# Nanobody substitutions against a DUF503 protein

The target was a bacterial DUF503 domain-containing protein.

Target sequence: MIIGLRTVELFIPHAQSLKEKRQVLRRIKDRVKSKLNVSYSEIDHQDKWQRSCLGFVTIANRRVDIDRRLDSIIRIIEADDRVVVVEMEQEYL

Starting nanobody (numbered sequentially, not by an antibody scheme): QVQLVESGGGLVQPGRSLRLSCAASGYTDSIFRMAWYRQAPGKQRELVASIFRGGTTYYADSVKGRFTISRDNGKNTVYLQMNSLKPEDTAVYYCNVDFGDYWGQGTQVTVSS

All structures and binding outcomes here were computed, and none was tested by experiment.

## CDR1, CDR3 and their neighbors

Computationally, the binder carrying p.Phe32Val/p.Ser50Arg bound far less favorably than the baseline, which was the starting design. Binder Phe32, in CDR1, had rested against target Arg51 and Val86, while Ser50, in CDR2, only grazed target Phe11. The candidate could not be placed reliably on the target, so its new contacts were unknown. Valine may have been too short to replace the ring, or arginine too large for the space beside Phe11.

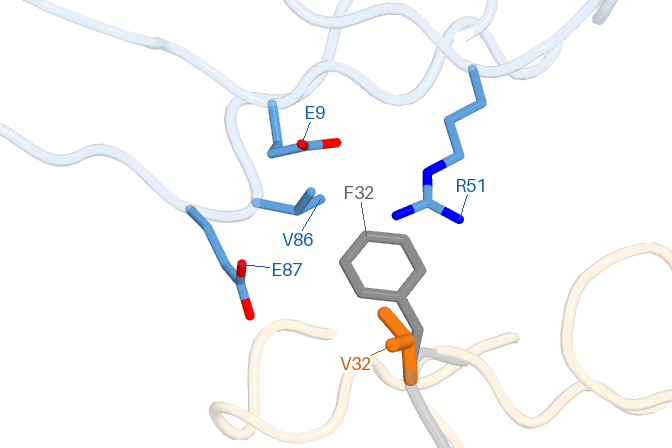
Binder p.Phe32Val overlaid on the baseline pose near target Arg51 and Val86, with the old side chain gray, the new one orange and target residues blue. Throughout, dashed lines are the polar contacts of just the one model drawn; only those that persist from model to model count as bonds in the text.

With p.Thr28Ser/p.Phe99Leu, the modeled complex appeared much less stable than the baseline, and its arrangement was uncertain. Binder Thr28, in CDR1, had made no persistent contact, whereas Phe99, in CDR3, had lain against target Phe11, Gln50 and Arg51. Loss of the ring was the likelier cause, since leucine offers no flat face to an aromatic or arginine side chain.

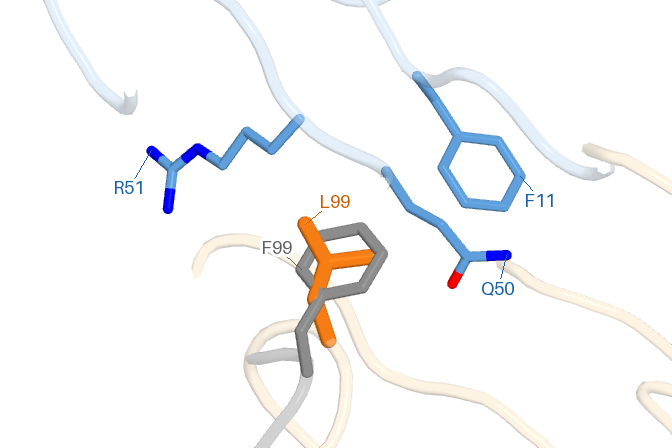
Binder p.Phe99Leu with target Phe11, Gln50 and Arg51.

The p.Phe32Tyr/p.Tyr58Val candidate was predicted to bind far more loosely than the baseline. Binder Tyr58, in CDR2, had contacted target Phe11 and Pro13 and hydrogen-bonded to His14. Valine has neither its reach nor a side-chain hydrogen-bonding group. No dependable binding mode emerged, and the hydroxyl added at position 32 may also have contributed.

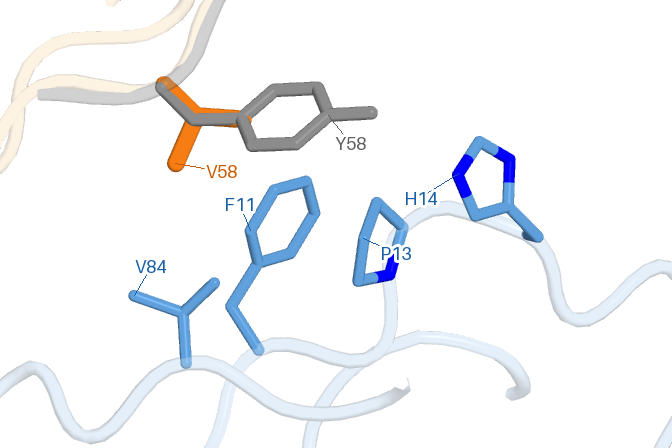
Binder p.Tyr58Val overlaid on the baseline pose near target Phe11, Pro13 and His14.

## CDR2 around target Phe11 and Val86

For p.Arg33Leu/p.Phe52Asp, predicted affinity was far below the baseline's. Binder Arg33, in CDR1, had only brushed target Phe11, but Phe52, in CDR2, had spanned Phe11 and Val86. The candidate found no well-defined position. Aspartate was plausibly a poor match for these nonpolar residues, because burying a charge without a partner is costly.

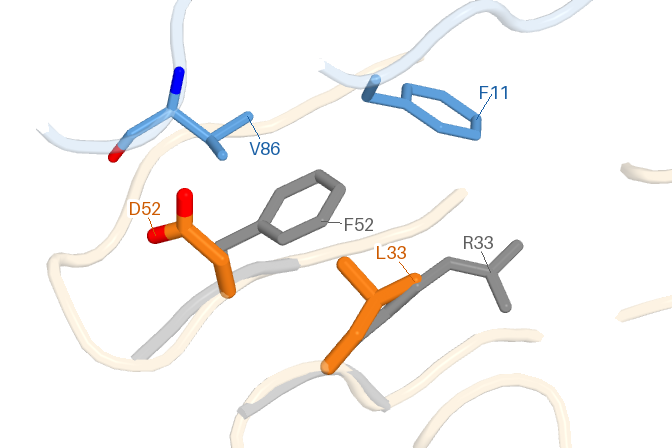
Binder p.Phe52Asp/p.Arg33Leu overlaid on the baseline pose near target Phe11 and Val86.

When modeled, p.Ser50Pro/p.Arg53Ser appeared to impair binding severely and left the placement unresolved. Binder Arg53, in CDR2, had lain against target Glu87 and formed a salt bridge with it, which neutral serine cannot do. Proline at position 50 also removed a backbone hydrogen-bond donor and may have distorted the base of CDR2.

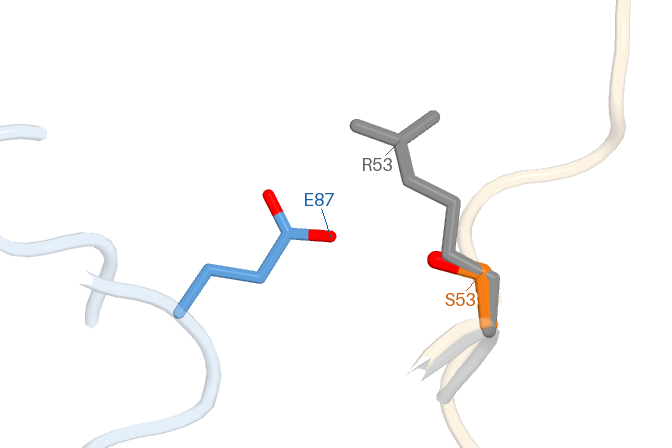
Binder p.Arg53Ser overlaid on the baseline pose beside target Glu87.

In the calculations, the binder carrying p.Phe52Asp/p.Tyr58Met compared very unfavorably with the baseline and did not settle on the target. Both CDR2 rings that had met target Phe11 were gone. Methionine is hydrophobic but flexible, and probably could not replace tyrosine against Pro13 and His14, although Asp52 alone might have accounted for the result.

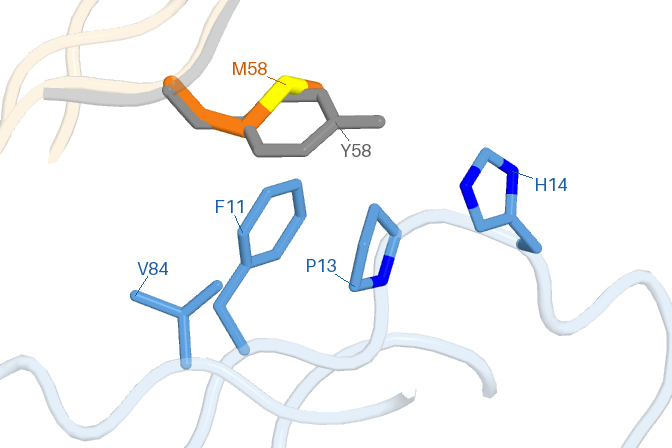
Binder p.Tyr58Met overlaid on the baseline pose near target Phe11, Pro13 and His14.

Carrying p.Phe32Tyr/p.Ser50Asp, the predicted complex was far less stable than the baseline. Tyrosine kept the ring that had met target Arg51 and Val86 but added a polar tip, while aspartate brought a charge to a position bordering Phe11. Either could have been difficult to bury, and no trustworthy structure was obtained to distinguish them.

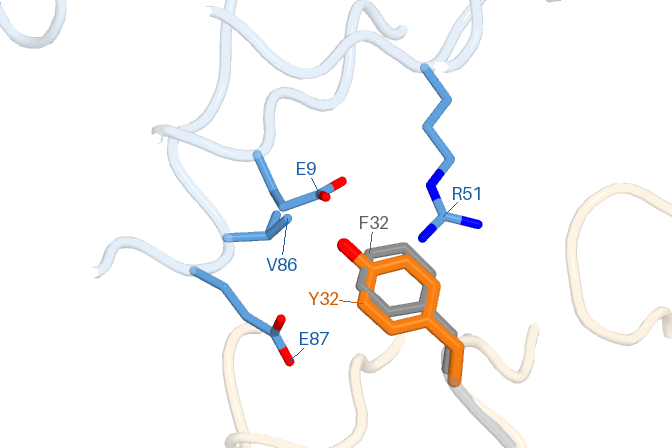
Binder p.Phe32Tyr overlaid on the baseline pose near target Glu9, Arg51, Val86 and Glu87.

With p.Phe52Ile/p.Tyr58Ile, the binder was expected to hold the target much more loosely, and its orientation was undetermined. Both positions remained hydrophobic, but branched side chains replaced the rings around target Phe11, and the tyrosine hydroxyl was lost. This suggested that hydrophobicity alone was insufficient at one or both positions.

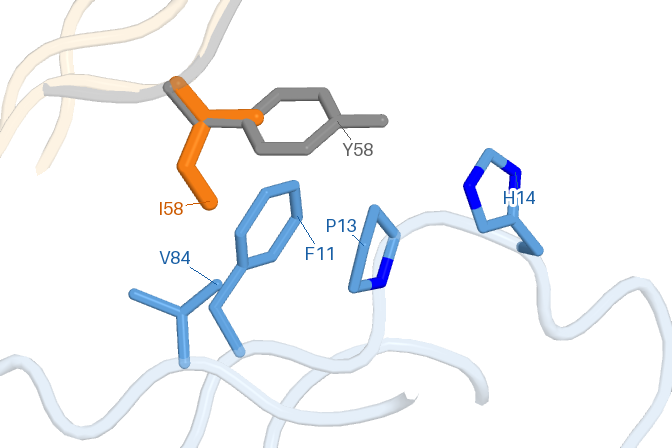
Binder p.Tyr58Ile overlaid on the baseline pose near target Phe11, Pro13 and His14.

## The surfaces at target Val86 and Arg51

Computed affinity for p.Phe32Asp/p.Phe99Trp was far lower than for the baseline, with no reliable binding geometry. Both original rings had contacted target Arg51. Aspartate could in principle pair with that arginine, but it gave up the nonpolar surface facing Val86 and came near the acidic Glu9 and Glu87. The effect of the larger ring at position 99 could not be separated from this.

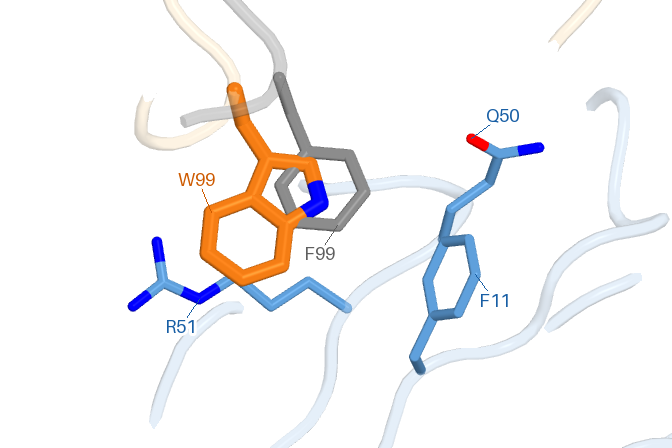
Binder p.Phe99Trp with target Phe11, Gln50 and Arg51.

Modeling indicated that p.Ser50Asp/p.Thr56Glu greatly impaired binding, and the candidate had no convincing placement. Binder Thr56, in CDR2, had rested on target Val86, and Ser50 had bordered Phe11. Both became acidic next to hydrophobic target residues, where they probably lacked compensating partners.

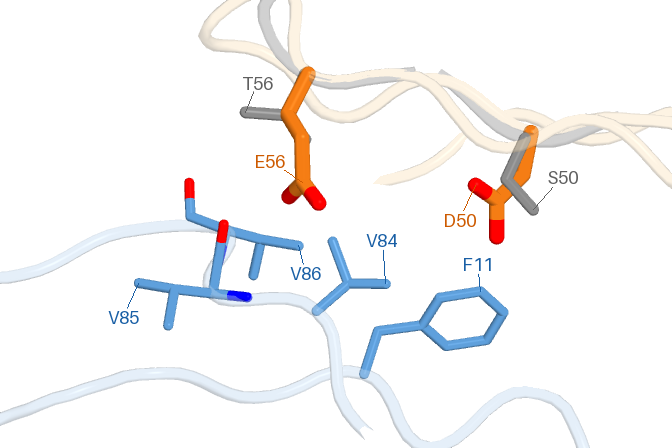
Binder p.Thr56Glu/p.Ser50Asp overlaid on the baseline pose near target Phe11, Val84, Val85 and Val86.

Computationally, the binder carrying p.Thr56Val/p.Phe99Trp bound more favorably than the baseline, and it became the new baseline. Binder Val56 kept the contact with target Val86, with a methyl group in place of threonine's hydroxyl. Trp99 retained the contacts with Phe11, Gln50 and Arg51 and added a hydrogen bond to Gln50, which its indole NH can donate and a phenyl ring cannot. Either substitution could have supplied the gain. Since Trp99 was accommodated here, Asp32 became the likelier cause of the earlier loss with p.Phe32Asp/p.Phe99Trp.

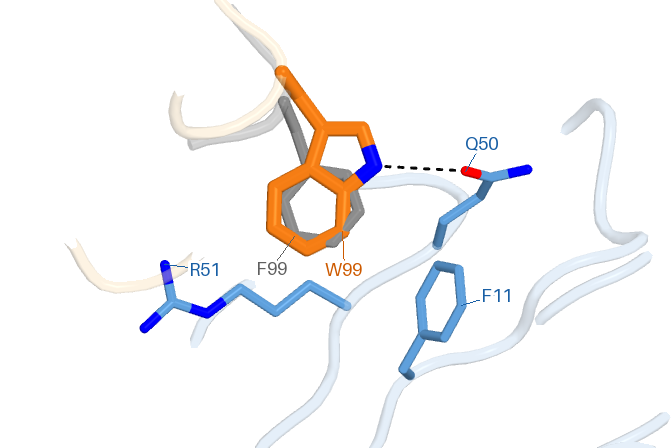
Binder p.Phe99Trp with target Phe11, Gln50 and Arg51.

With p.Asp98Glu/p.Trp99Leu, the modeled complex appeared far less stable than the new baseline. Binder position 98, in CDR3, made no lasting contact before or after. Leu99 still met target Phe11 and Arg51 but lost both the packing and the hydrogen bond at Gln50. As with the earlier Leu99 candidate, this pointed to a preference for a large ring.

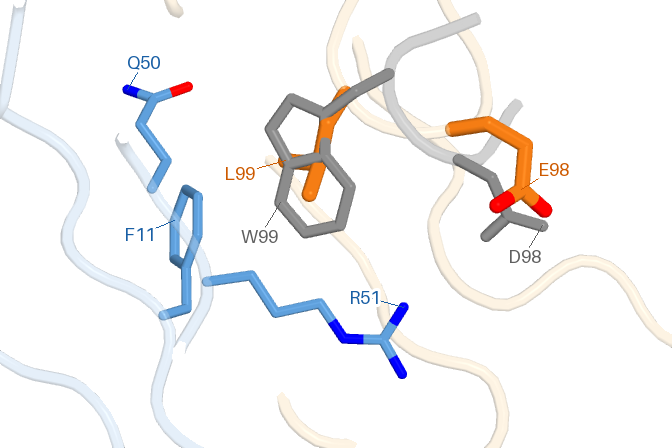
Binder p.Trp99Leu/p.Asp98Glu with target Phe11, Gln50 and Arg51.

## Target Phe11 and the adjoining loops

The p.Arg33Tyr/p.Tyr58Phe candidate was predicted to bind much more loosely than the baseline and could not be positioned with confidence. Phenylalanine preserved the ring that had met target Phe11 and Pro13 but lacked the hydroxyl, the probable link to His14. That bond may have mattered, or the rigid Tyr33 may have crowded the area around Phe11.

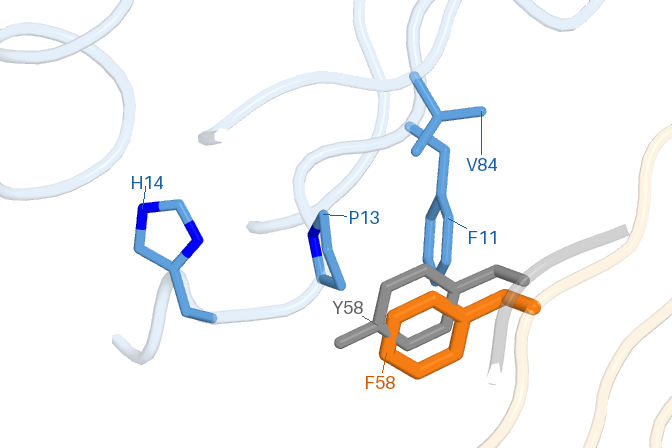
Binder p.Tyr58Phe with target Phe11, Pro13 and His14.

For p.Phe52Arg/p.Tyr58Val, predicted affinity fell far below the baseline's, and no clear binding mode remained. Arginine put a charge where binder Phe52 had covered target Phe11 and Val86, and valine shortened the side chain that had reached Pro13 and His14. The loss was consistent with a need for aromatic cover over Phe11.

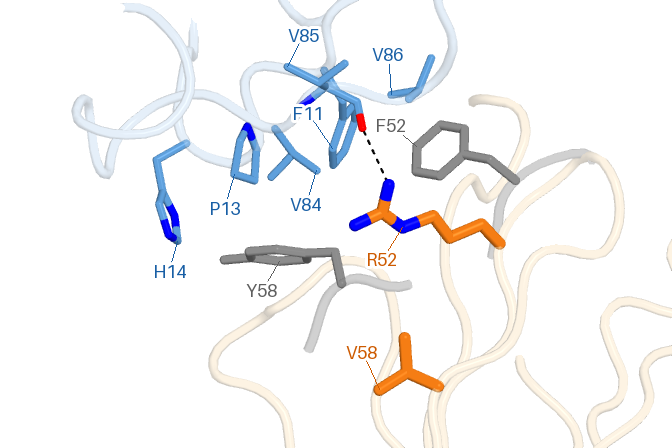
Binder p.Phe52Arg/p.Tyr58Val with target Phe11, Pro13, His14 and Val86.

In the model, p.Arg33Glu/p.Asp98Glu appeared to impair binding, though less severely than the preceding pair. Binder Glu33 lost arginine's marginal contact with target Phe11, while the longer Glu98 gained a salt bridge to target Arg51. These contacts did not explain the decline. An acid at position 33 may have been unfavorable near Glu98, or lengthening residue 98 may have disturbed CDR3.

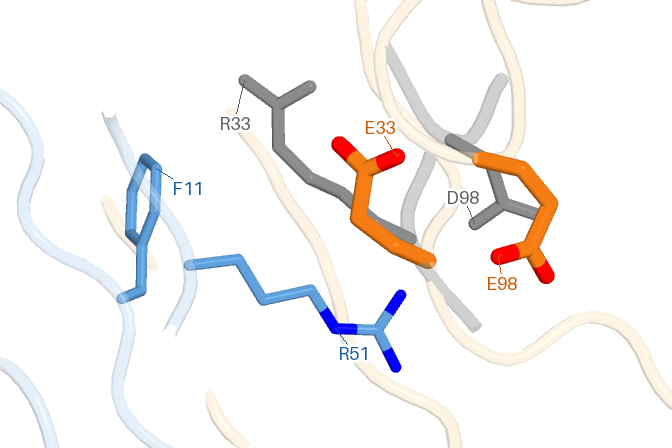
Binder p.Asp98Glu/p.Arg33Glu with target Phe11 and Arg51.

By computation, the binder carrying p.Arg33Ala/p.Tyr58Asn bound far less favorably than the baseline, and its placement was unreliable. Asparagine can form hydrogen bonds, but it is shorter than tyrosine and has no ring to set against target Phe11 and Pro13. Polarity alone therefore seemed inadequate, although truncating Arg33 could also have contributed.

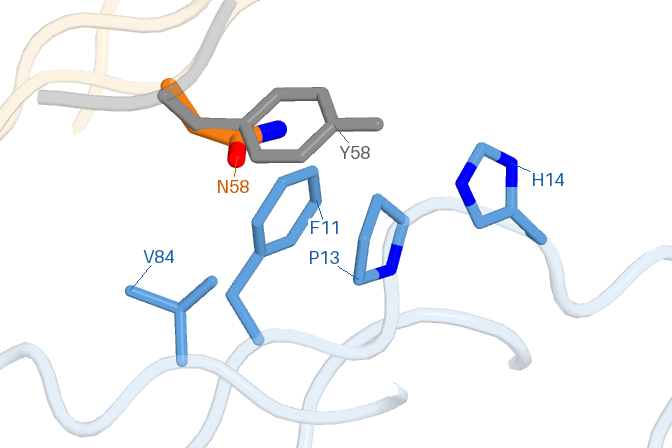
Binder p.Tyr58Asn with target Phe11, Pro13 and His14.

## The target strand around Glu87

Carrying p.Phe32Met/p.Trp99Tyr, the predicted complex was less stable than the baseline. In that baseline, binder Phe32 contacted target Arg51, Val86 and Glu87, and Met32 kept the latter two but lost Arg51. Tyr99 still lay against Phe11 and Arg51 but no longer touched or hydrogen-bonded to Gln50. Both losses fell on the target's Gln50–Arg51 segment, suggesting that it was better served by the baseline's two rings.

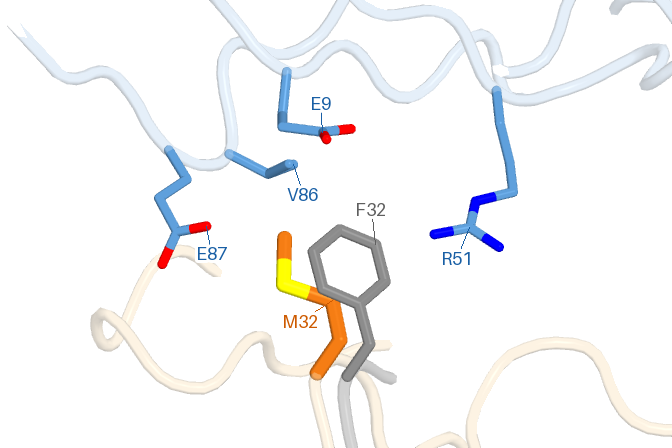
Binder p.Phe32Met with target Arg51, Val86 and Glu87.

With p.Arg33Met/p.Gly54Arg, the binder was predicted to bind more tightly than the baseline, and both substitutions were retained. Binder Gly54, in CDR2, had made no consistent contact. Arg54 lay along target Glu87 and formed salt bridges with Glu87 and Glu89, neighbors on the same face of the strand. Met33 gave up the faint contact with Phe11, showing that arginine was dispensable there in this candidate. The new charge pairing was the likelier source of the gain, though it was not tested alone.

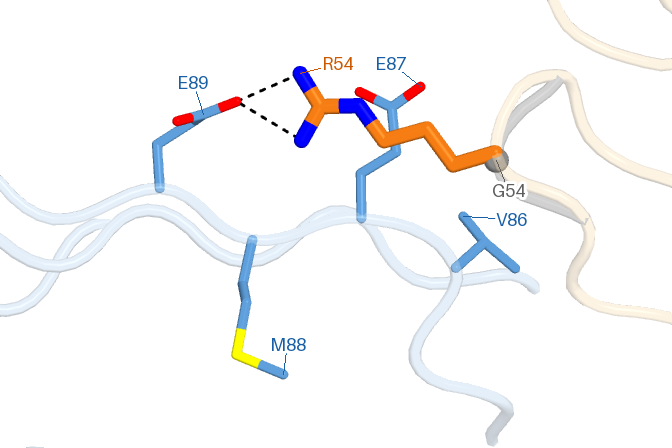
Binder p.Gly54Arg with target Val86, Glu87, Met88 and Glu89.

## What the target wants from a binder

The best design carried p.Arg33Met/p.Gly54Arg/p.Thr56Val/p.Phe99Trp. It was predicted to bind far better than the starting design, with moderate confidence in the modeled interface.

Final sequence: QVQLVESGGGLVQPGRSLRLSCAASGYTDSIFMMAWYRQAPGKQRELVASIFRRGVTYYADSVKGRFTISRDNGKNTVYLQMNSLKPEDTAVYYCNVDWGDYWGQGTQVTVSS

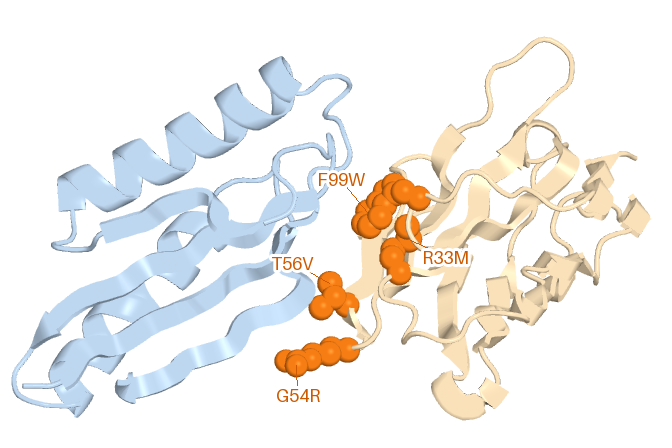
The whole final complex, with the target pale blue, the binder pale orange and the side chains that differ from the start shown as orange spheres.

Because substitutions were always paired, the preferences at individual positions remained inferences. The predictions favored nonpolar, largely aromatic cover over target Phe11 and Val86. Binder Phe52 spanned both, framework Leu47 met Phe11, and the small hydrophobic Val56 met Val86. Phe32 linked Val86 to Arg51 and Glu87.

At the flanking target loops, the predictions favored rings that could also form hydrogen bonds: binder Tyr58 toward Pro13 and His14, and Trp99 toward Gln50, where it also covered Phe11 and Arg51. Target Glu87 and Glu89 were best matched by long, positively charged side chains, supplied by binder Arg53 and Arg54.

The predictions argued against replacing the rings at binder positions 32, 52, 58 and 99 with aliphatic or charged residues, and against charges at positions 50 and 56 beside the hydrophobic patch. Even exchanges between aromatic residues at positions 32 and 58 appeared only in candidates predicted to bind worse, and a salt bridge to target Arg51 was not enough by itself to ensure a gain.